A glycine, with no side chain to fill the space above it, sits midway along the helix that forms the core of this binding site. The target is a transketolase N-terminal domain-containing protein from the Terrabacteria group, and the binder is a 67-residue helical minibinder.

Target sequence: MADKQEVQRLTDLAYEMRKKLINLCGVYEGSVHIGGDLSMTDLLIGLFHHGMNVDPNNIANPKRDRFILSKGHGAVCMYIAMAMRGFFDYDEIVRTYGKLDSAYGMHPCKVQLPGVECSSGSLGQGLAMAVGMAISAKVHKESHRVFCMLGDGETCEGSVWEAAMSASSYKLGNLVAVIDRNKQMMCSYTEELMNMEPYADKWKAFGWNVVEIDGHDMNAIVDVLDNLPPTSSMRPTAIVAHTTKGKGVDFMEKVIGWHAGSLNQEDFQQALKDLAKNYGKEA

Starting binder: MERELRVLDRFFPDASPEKKEALIKYAERYENASLEEKEEVLRAAREDAGMSAIELGFMIGMKEAAQ

A model of the two together, with the target as the first chain:
């Protein structure tokens, strides 16, 4: 049973984060993967503002939990969630995202952004890197967790499943995969390009503890994060979070292919209206 | 170095000394590479040294954890 006051606090933060995403998308002249950012917003708020032991005033804390974003296109979402926690300045993200020499690029860079754990590249390497971090923690008898956020589309890559099999074989109870299961890849539904069902059962067959949640139900998010097995347990945990690309913005939720671009002024205003309505707020 | 070697010795005991050295070498190149160059380091390790995506990912994660 999640604490109602904490759930409400995180829900309010998720609303603010979605507003910040829409604002950035409205002023950034390049392409933003806004649909995928909106689908994982509640998960990132839950992770950075509740479930993970992280401290923006002590980024080198050896007891800190580690977070790896395996989705290459979700970097701005991660930057905003971290900024709201106090790691970064949101206004600087808005001013400089994607610009030459900006620390806030399309892919997180540990060297340029203190508090980022891994300079993730493309090509589905994020879970393998998380396995490496979790192994290192086990060898050095460190008790923190490693969290890895994945998109379901990247689990079409064989290397993700090789990493998953290894994690189970190495008994990495300190590893948590959080899957943003929004069922869209590029401009099509995942099942039309590559049928991945029964999705949760595949993770289970690979030896993981699997928990399926509604990825937009903050009570469910808090509950799963508060009830993770001990890090000494023998199985990694996969949280399969069922989400909606474009969540919170009505015109984005109903359109396949609303995934990348900029918002013209009319769409920007409509997005804010949809969001306020869906959260019971004034636009 | 010593954190990575301890991990390699415990989790990859059957890897040859040459394989362990190569893993460490490519992880160091990745760490020292600019963001633009990191993609090429990954490609070179795979194509030129025959490292699997898994081995590269594990070593990169172990290296990043040491910092």
């Amino acid at each position: 049973m999640a604490d109602k006051q904490e759930v409400q606090r995180l829900t309010d933060l998720a609303y603010e984060m979605r507003k910040k995403l829409i604002n950035l998308c409205g002023v950034y002249e390049g392409s933003v993967h806004i649909g995928g950012d909106l689908s994982m917003t509640d998960l990132l708020i839950g992770l950075f503002h509740h479930g993970m032991n992280v401290d923006p005033n002590n980024i080198a804390n050896p007891k800190r939990d580690r977070f790896i974003l395996s989705k290459g296109h979700g970097a701005v979402c991660m930057y905003i969630a971290m900024a709201m926690r106090g790691f970064f300045d949101y206004d600087e993200i808005v001013r400089t995202y994607g610009k030459l020499d900006s620390a806030y690029g399309m892919h997180p860079c540990k060297v340029q952004l203190p508090g980022v754990e891994c300079s993730s590249g493309s090509l589905g390497q994020g879970l393998a890197m998380a396995v490496g971090m979790a192994i290192s923690a086990k060898v050095h008898k460190e008790s923190h967790r490693v969290f890895c956020m994945l998109g379901d589309g990247e689990t079409c890559e064989g290397s993700v499943w090789e990493a998953a099999m290894s994690a189970s074989s190495y008994k990495l109870g300190n590893l948590v995969a959080v899957i943003d299961r929004n069922k869209q890849m590029m401009c099509s539904y995942t099942e039309e390009l590559m049928n991945m069902e029964p999705y949760a059962d595949k993770w289970k067959a690979f030896g993981w503890n699997v928990v399926e949640i509604d990825g937009h139900d903050m009570n469910a998010i808090v509950d799963v994060l508060d009830n993770l097995p001990p890090t000494s347990s023998m199985r990694p945990t996969a949280i399969v979070a069922h989400t909606t690309k474009g969540k919170g913005v009505d015109f984005m939720e109903k359109v396949i292919g609303w995934h990348a671009g900029s918002l013209n002024q009319e769409d920007f205003q409509q997005a804010l209206k949809d969001l306020a309505k869906n959260y019971g707020k004034e636009a | 170095m010593e954190r990575e070697l301890r991990v390699l010795d415990r989790f990859f005991p059957d890897a040859s000394p040459e394989k362990k050295e190569a893993l460490i070498k490519y992880a160091e190149r990745y760490e020292n590479a600019s963001l633009e160059e990191k993609e090429e380091v990954l490609r070179a390790a795979r194509e030129d040294a025959g490292m699997s995506a898994i081995e590269l990912g594990f070593m990169i994660g172990m290296k990043e954890a040491a910092q």

That glycine is target G132. Binder helix 4 lies across it, while helix 1 meets target V139 and H140 further along. Every structure and every change in binding here is computed, not measured. Mutations are always in the binder, and each mutant is compared with the working design, the best one so far.

The first mutant is R10M+E64Y+Q67W. R10 rests on target V139, E64 touches target C118 and forms a salt bridge with target K110, and Q67 grazes that lysine. The prediction flags a possible no-op for affinity. M10 keeps the valine contact, W67 leans on the lysine, and Y64 trades the salt bridge for a hydrogen bond to the backbone of target S119. Gains and losses may cancel.

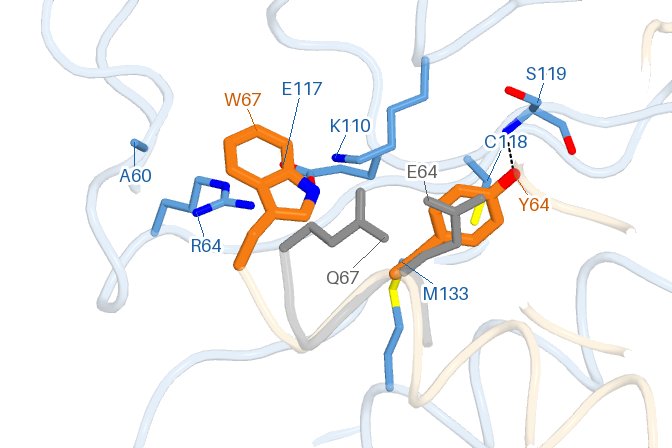
E64Y+Q67W near target K110, C118 and S119, with old side chains gray, new ones orange and target residues blue. Only one of the repeated predictions is pictured each time, with dashes for its possible hydrogen bonds; the text follows the consensus of the predictions, so the two can differ.

F58Q replaces a helix 4 ring that lies against target A128, V131, S166 and Y170. Swap it in and the binder is predicted to bind much like the working design. Q58 loses the tyrosine but hydrogen-bonds to the serine, which may repay the lost packing.

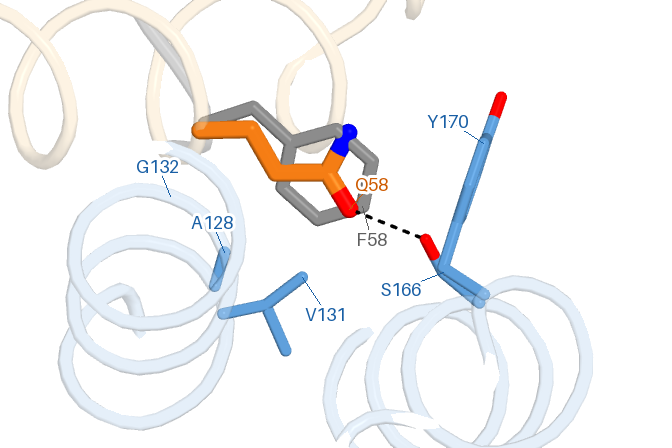
F58Q among target A128, V131, S166 and Y170.

M62V shortens a helix 4 side chain that covers target G132 and I135. Once it is introduced, the modelled binding becomes tighter, and the mutation is carried forward. V62 retains only the glycine contact. The contacts do not explain the gain, though a compact valine has less flexibility to lose on binding than methionine.

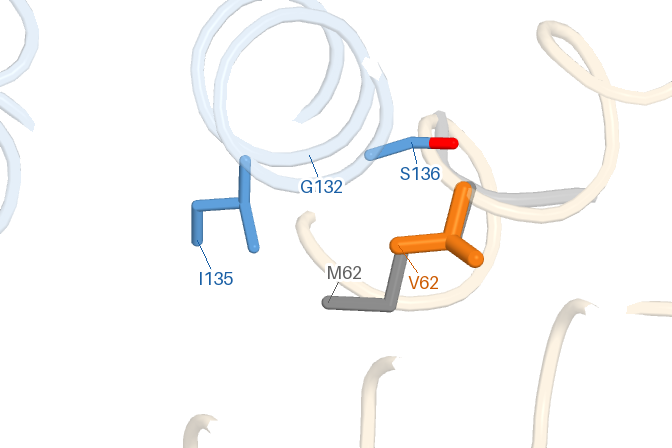
M62V beside target G132, I135 and S136.

V7A trims a helix 1 residue seated on target S136 and V139. With this mutation, the complex is expected to be less stable. A7 hardly reaches either partner, and a new hydrogen bond from binder R6 to the backbone of target V139 apparently cannot replace that packing.

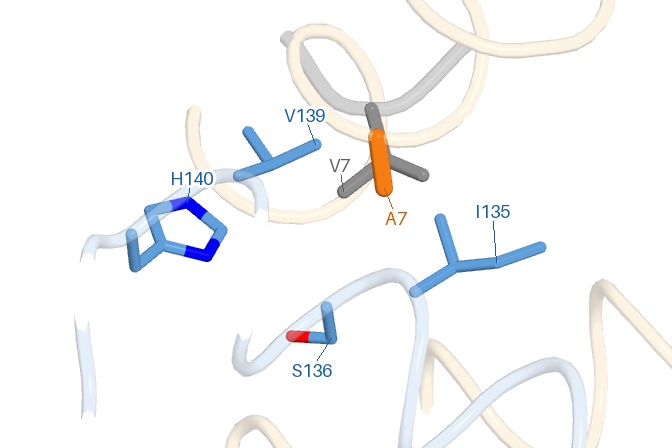
V7A facing target S136 and V139.

In R3E+F58M+A65L, the outgoing R3 engages target H140 and pairs with target E142, F58 covers target A128, V131 and S166, and A65 touches target M133. This mutant is predicted to perform worse than the working design. E3 still hydrogen-bonds to the histidine but loses the salt bridge, M58 keeps only the valine, and L65 spreads onto target R66, S136 and A137. Charge repulsion, lost packing or crowding could each be responsible.

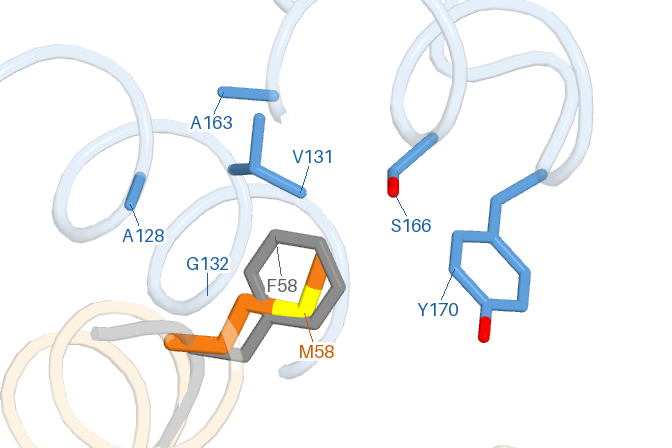
F58M near target A128, V131 and S166.

R6K alters a helix 1 residue lying on target V139 and H140. For this mutant, the computed interface binds about the same. K6 keeps only the valine, suggesting that the histidine contact adds little here.

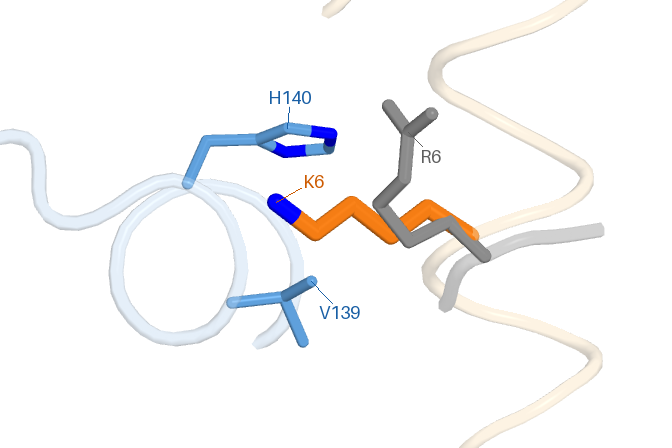
R6K beside target V139 and H140.

A53S+G61N+E64S falls entirely in helix 4. A53 grazes target Q125, G61 skims target M129, G132 and M133, and E64 holds target K110 and C118. The prediction flags a large affinity loss. The binder cannot be placed reliably, so its new contacts are unknown. Asparagine may not fit where G61 faces the target helix, but the mutations are not tested apart.

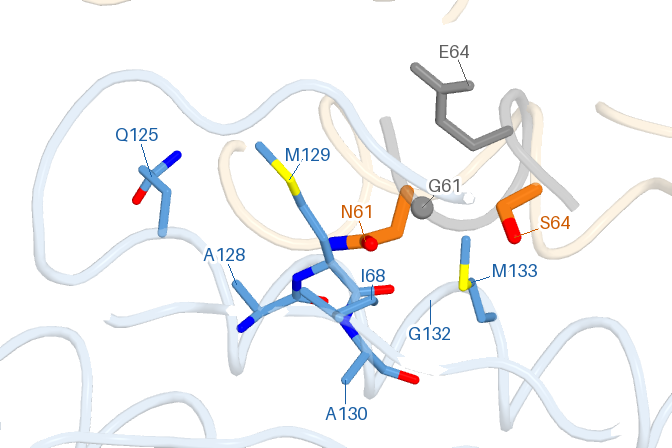
G61N+E64S laid onto the earlier design's pose, near target M129, G132 and M133.

V7I enlarges the valine that sits on target S136 and V139. Swap it in and the binder ends up weaker in the model. I7 additionally reaches target H140, but binder R3 loses its salt bridge to target E142, and binder R10 leaves target V139. The extra bulk seems to disturb its neighbours.

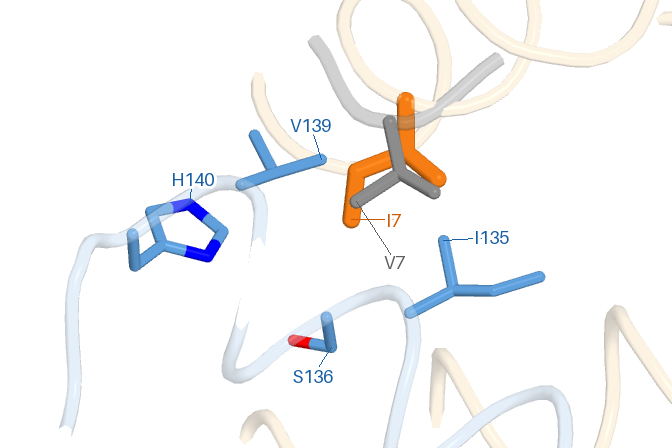
V7I against target S136, V139 and H140.

F12W changes a loop residue that only brushes target Y170. Once it is introduced, predicted binding is neither tighter nor weaker. W12 stays just as peripheral, which probably explains the indifference, although binder Y30 picks up target L123 elsewhere.

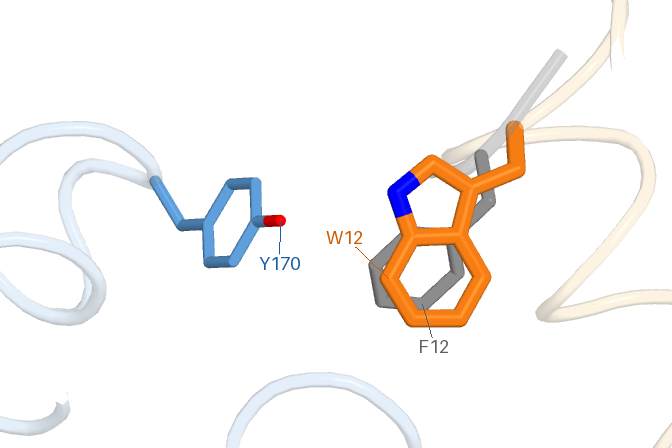
F12W near target Y170.

R6K+R10E+L42V spans helices 1 and 3. Both arginines touch target V139, R6 also meets target H140, and L42 grazes target S122 and Q125. With these mutations the complex is expected to be more stable, and all three are carried forward. K6 and E10 stay on the target valine, and V42 settles against target L123. Since R6K alone changes little, the gain plausibly involves the other mutations or the combination.

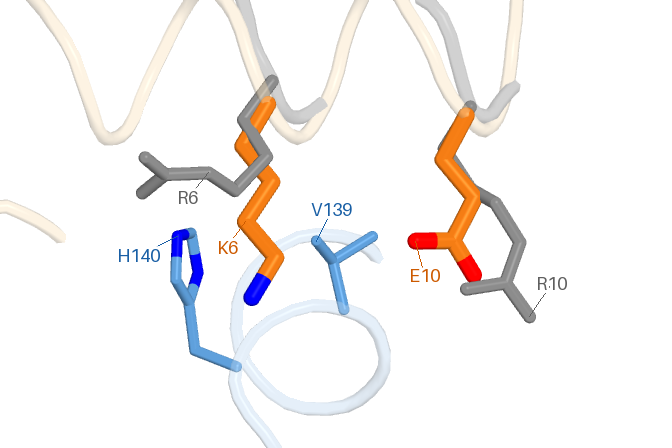
R6K+R10E beside target V139 and H140.

In G57N+F58Y+E64L, G57 lightly touches target A128 and M129, F58 covers target A128, V131 and S166, and E64 holds target K110 and C118. The mutant is predicted to perform on par with the working design. N57 fills in against the target helix and hydrogen-bonds to target Q125, while Y58 bonds to target S166. These additions may offset the loss of the E64 salt bridge and of binder V42's contact with target L123.

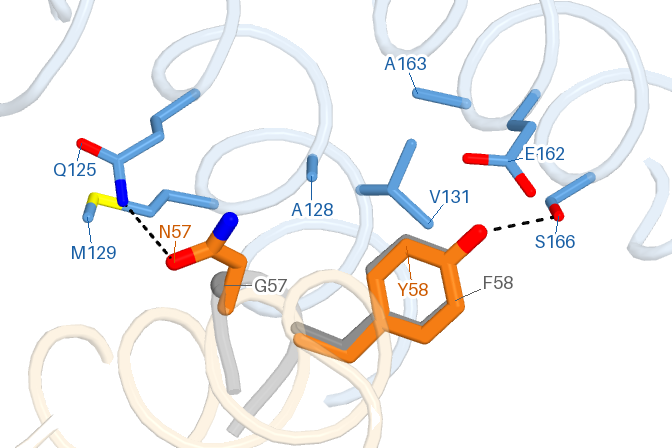
G57N+F58Y among target Q125, A128, M129 and S166.

L35T+I54L+G57V replaces L35, which grazes target H107 and G121; I54, which rests on target S159 and E162; and G57, close to target A128 and M129. For this mutant, the modelled interface binds worse. T35 has no lasting contact, L54 shifts to target E162 and A163, and V57 presses on target Q125, A128 and M129. Binder V42, I60 and E64 each lose packing, hinting at a displaced binder, though no single mutation can be blamed.

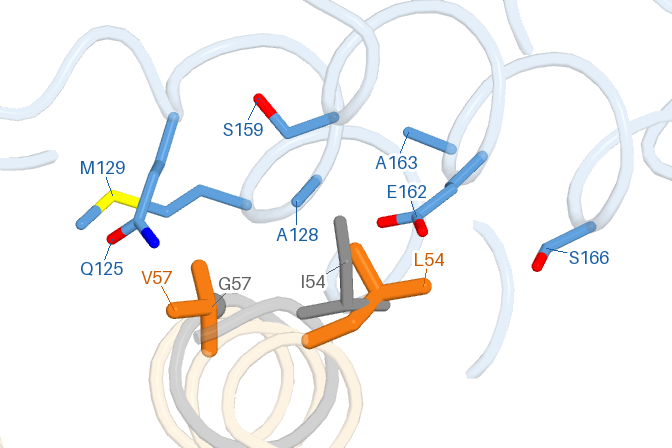
I54L+G57V near target Q125, M129, E162 and A163.

G57I changes only the glycine that skims target A128 and M129. The prediction flags a possible affinity loss. I57 packs against both and against target Q125, and binder R3, F58 and V62 gain contacts, but V42 leaves target L123. More contact need not help: a β-branched residue may fit this close helical approach poorly, whereas asparagine is tolerated in combination.

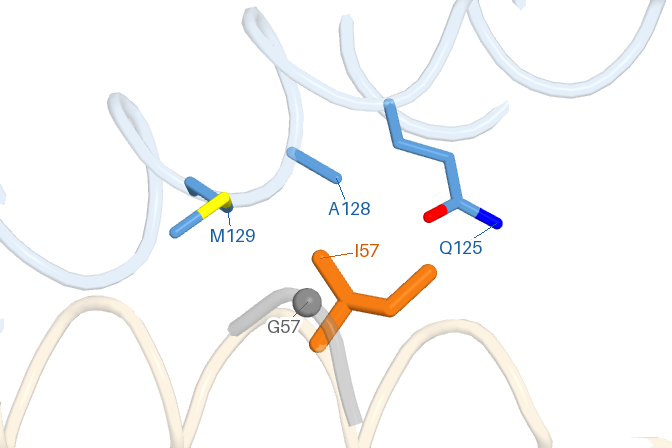
G57I against target Q125, A128 and M129.

V7A returns on the current working design, where V7 still sits on target S136 and V139. Swap it in and the binder is predicted to end up weaker. A7 merely brushes the target valine, again suggesting an underfilled space.

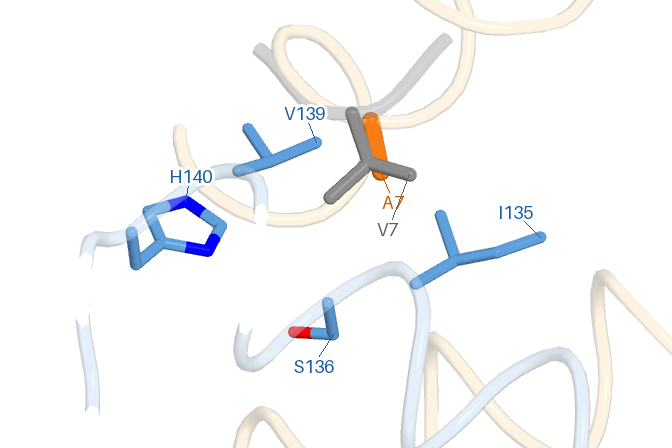
V7A near target S136, V139 and H140.

M51I changes a loop residue just before helix 4 with no persistent target contact. Once it is introduced, computed binding becomes tighter, and the mutation is kept. I51 makes no persistent contact either, so the interface offers no explanation; an effect on the loop's shape is only a guess.

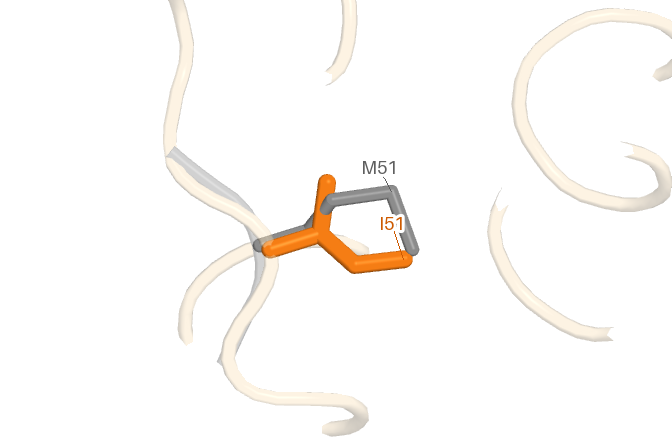
M51I, with no target residue near enough to draw.

K38Q replaces a helix 3 lysine that grazes target G121. With it, the complex is expected to be about as stable as before. Q38 hydrogen-bonds to the backbone of target S122, binder Y30 bonds to the same loop, and binder E64 meets target M133. The new hydrogen bonds may do little more than replace bonds to water.

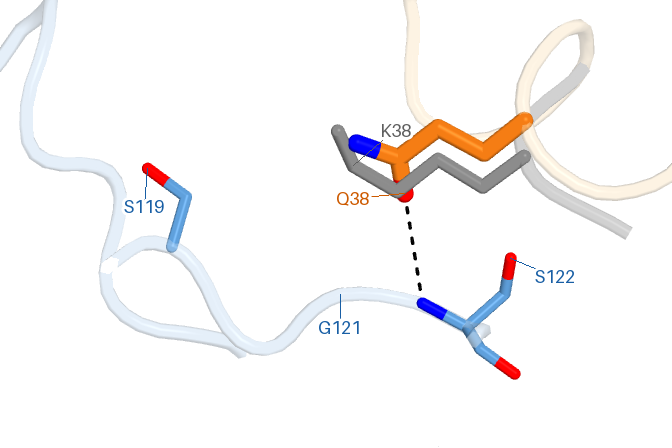
K38Q beside target S119, G121 and S122.

The best design overall carries R6K+R10E+L42V+M51I+M62V. It is predicted to bind far better than the start, with a confidently modelled interface.

Final binder: MERELKVLDEFFPDASPEKKEALIKYAERYENASLEEKEEVVRAAREDAGISAIELGFMIGVKEAAQ

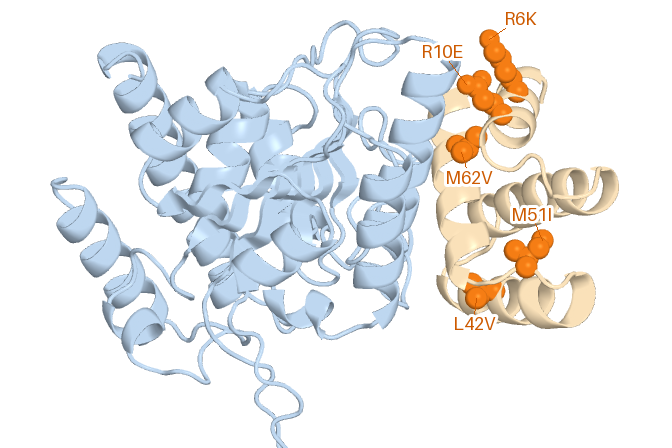
The whole final complex, with the target pale blue, the binder pale orange and side chains that differ from the start as orange spheres.

On binder helix 1, the predictions favor valine at position 7 against target S136 and V139, with both alanine and isoleucine faring worse. Around it, the best design keeps R3 paired with target E142, and F11 on target I135, V139 and Y170. Positions 6 and 10 accept long charged side chains that lie along target V139.

On helix 4, they favor compact valine over methionine at position 62, above target G132. I54, F58, I60 and A65 supply the surrounding packing, and E64 pairs with target K110. Position 58 also accepts glutamine, and the salt bridge at 64 can be traded away in some combinations. Beyond these helices, isoleucine is favored at 51, and V42 on target L123 is supported as part of a combination. The predictions argue against β-branched residues at 57 and, less certainly because the mutations come in groups, against an acid at 3 or added bulk at 61 and 65.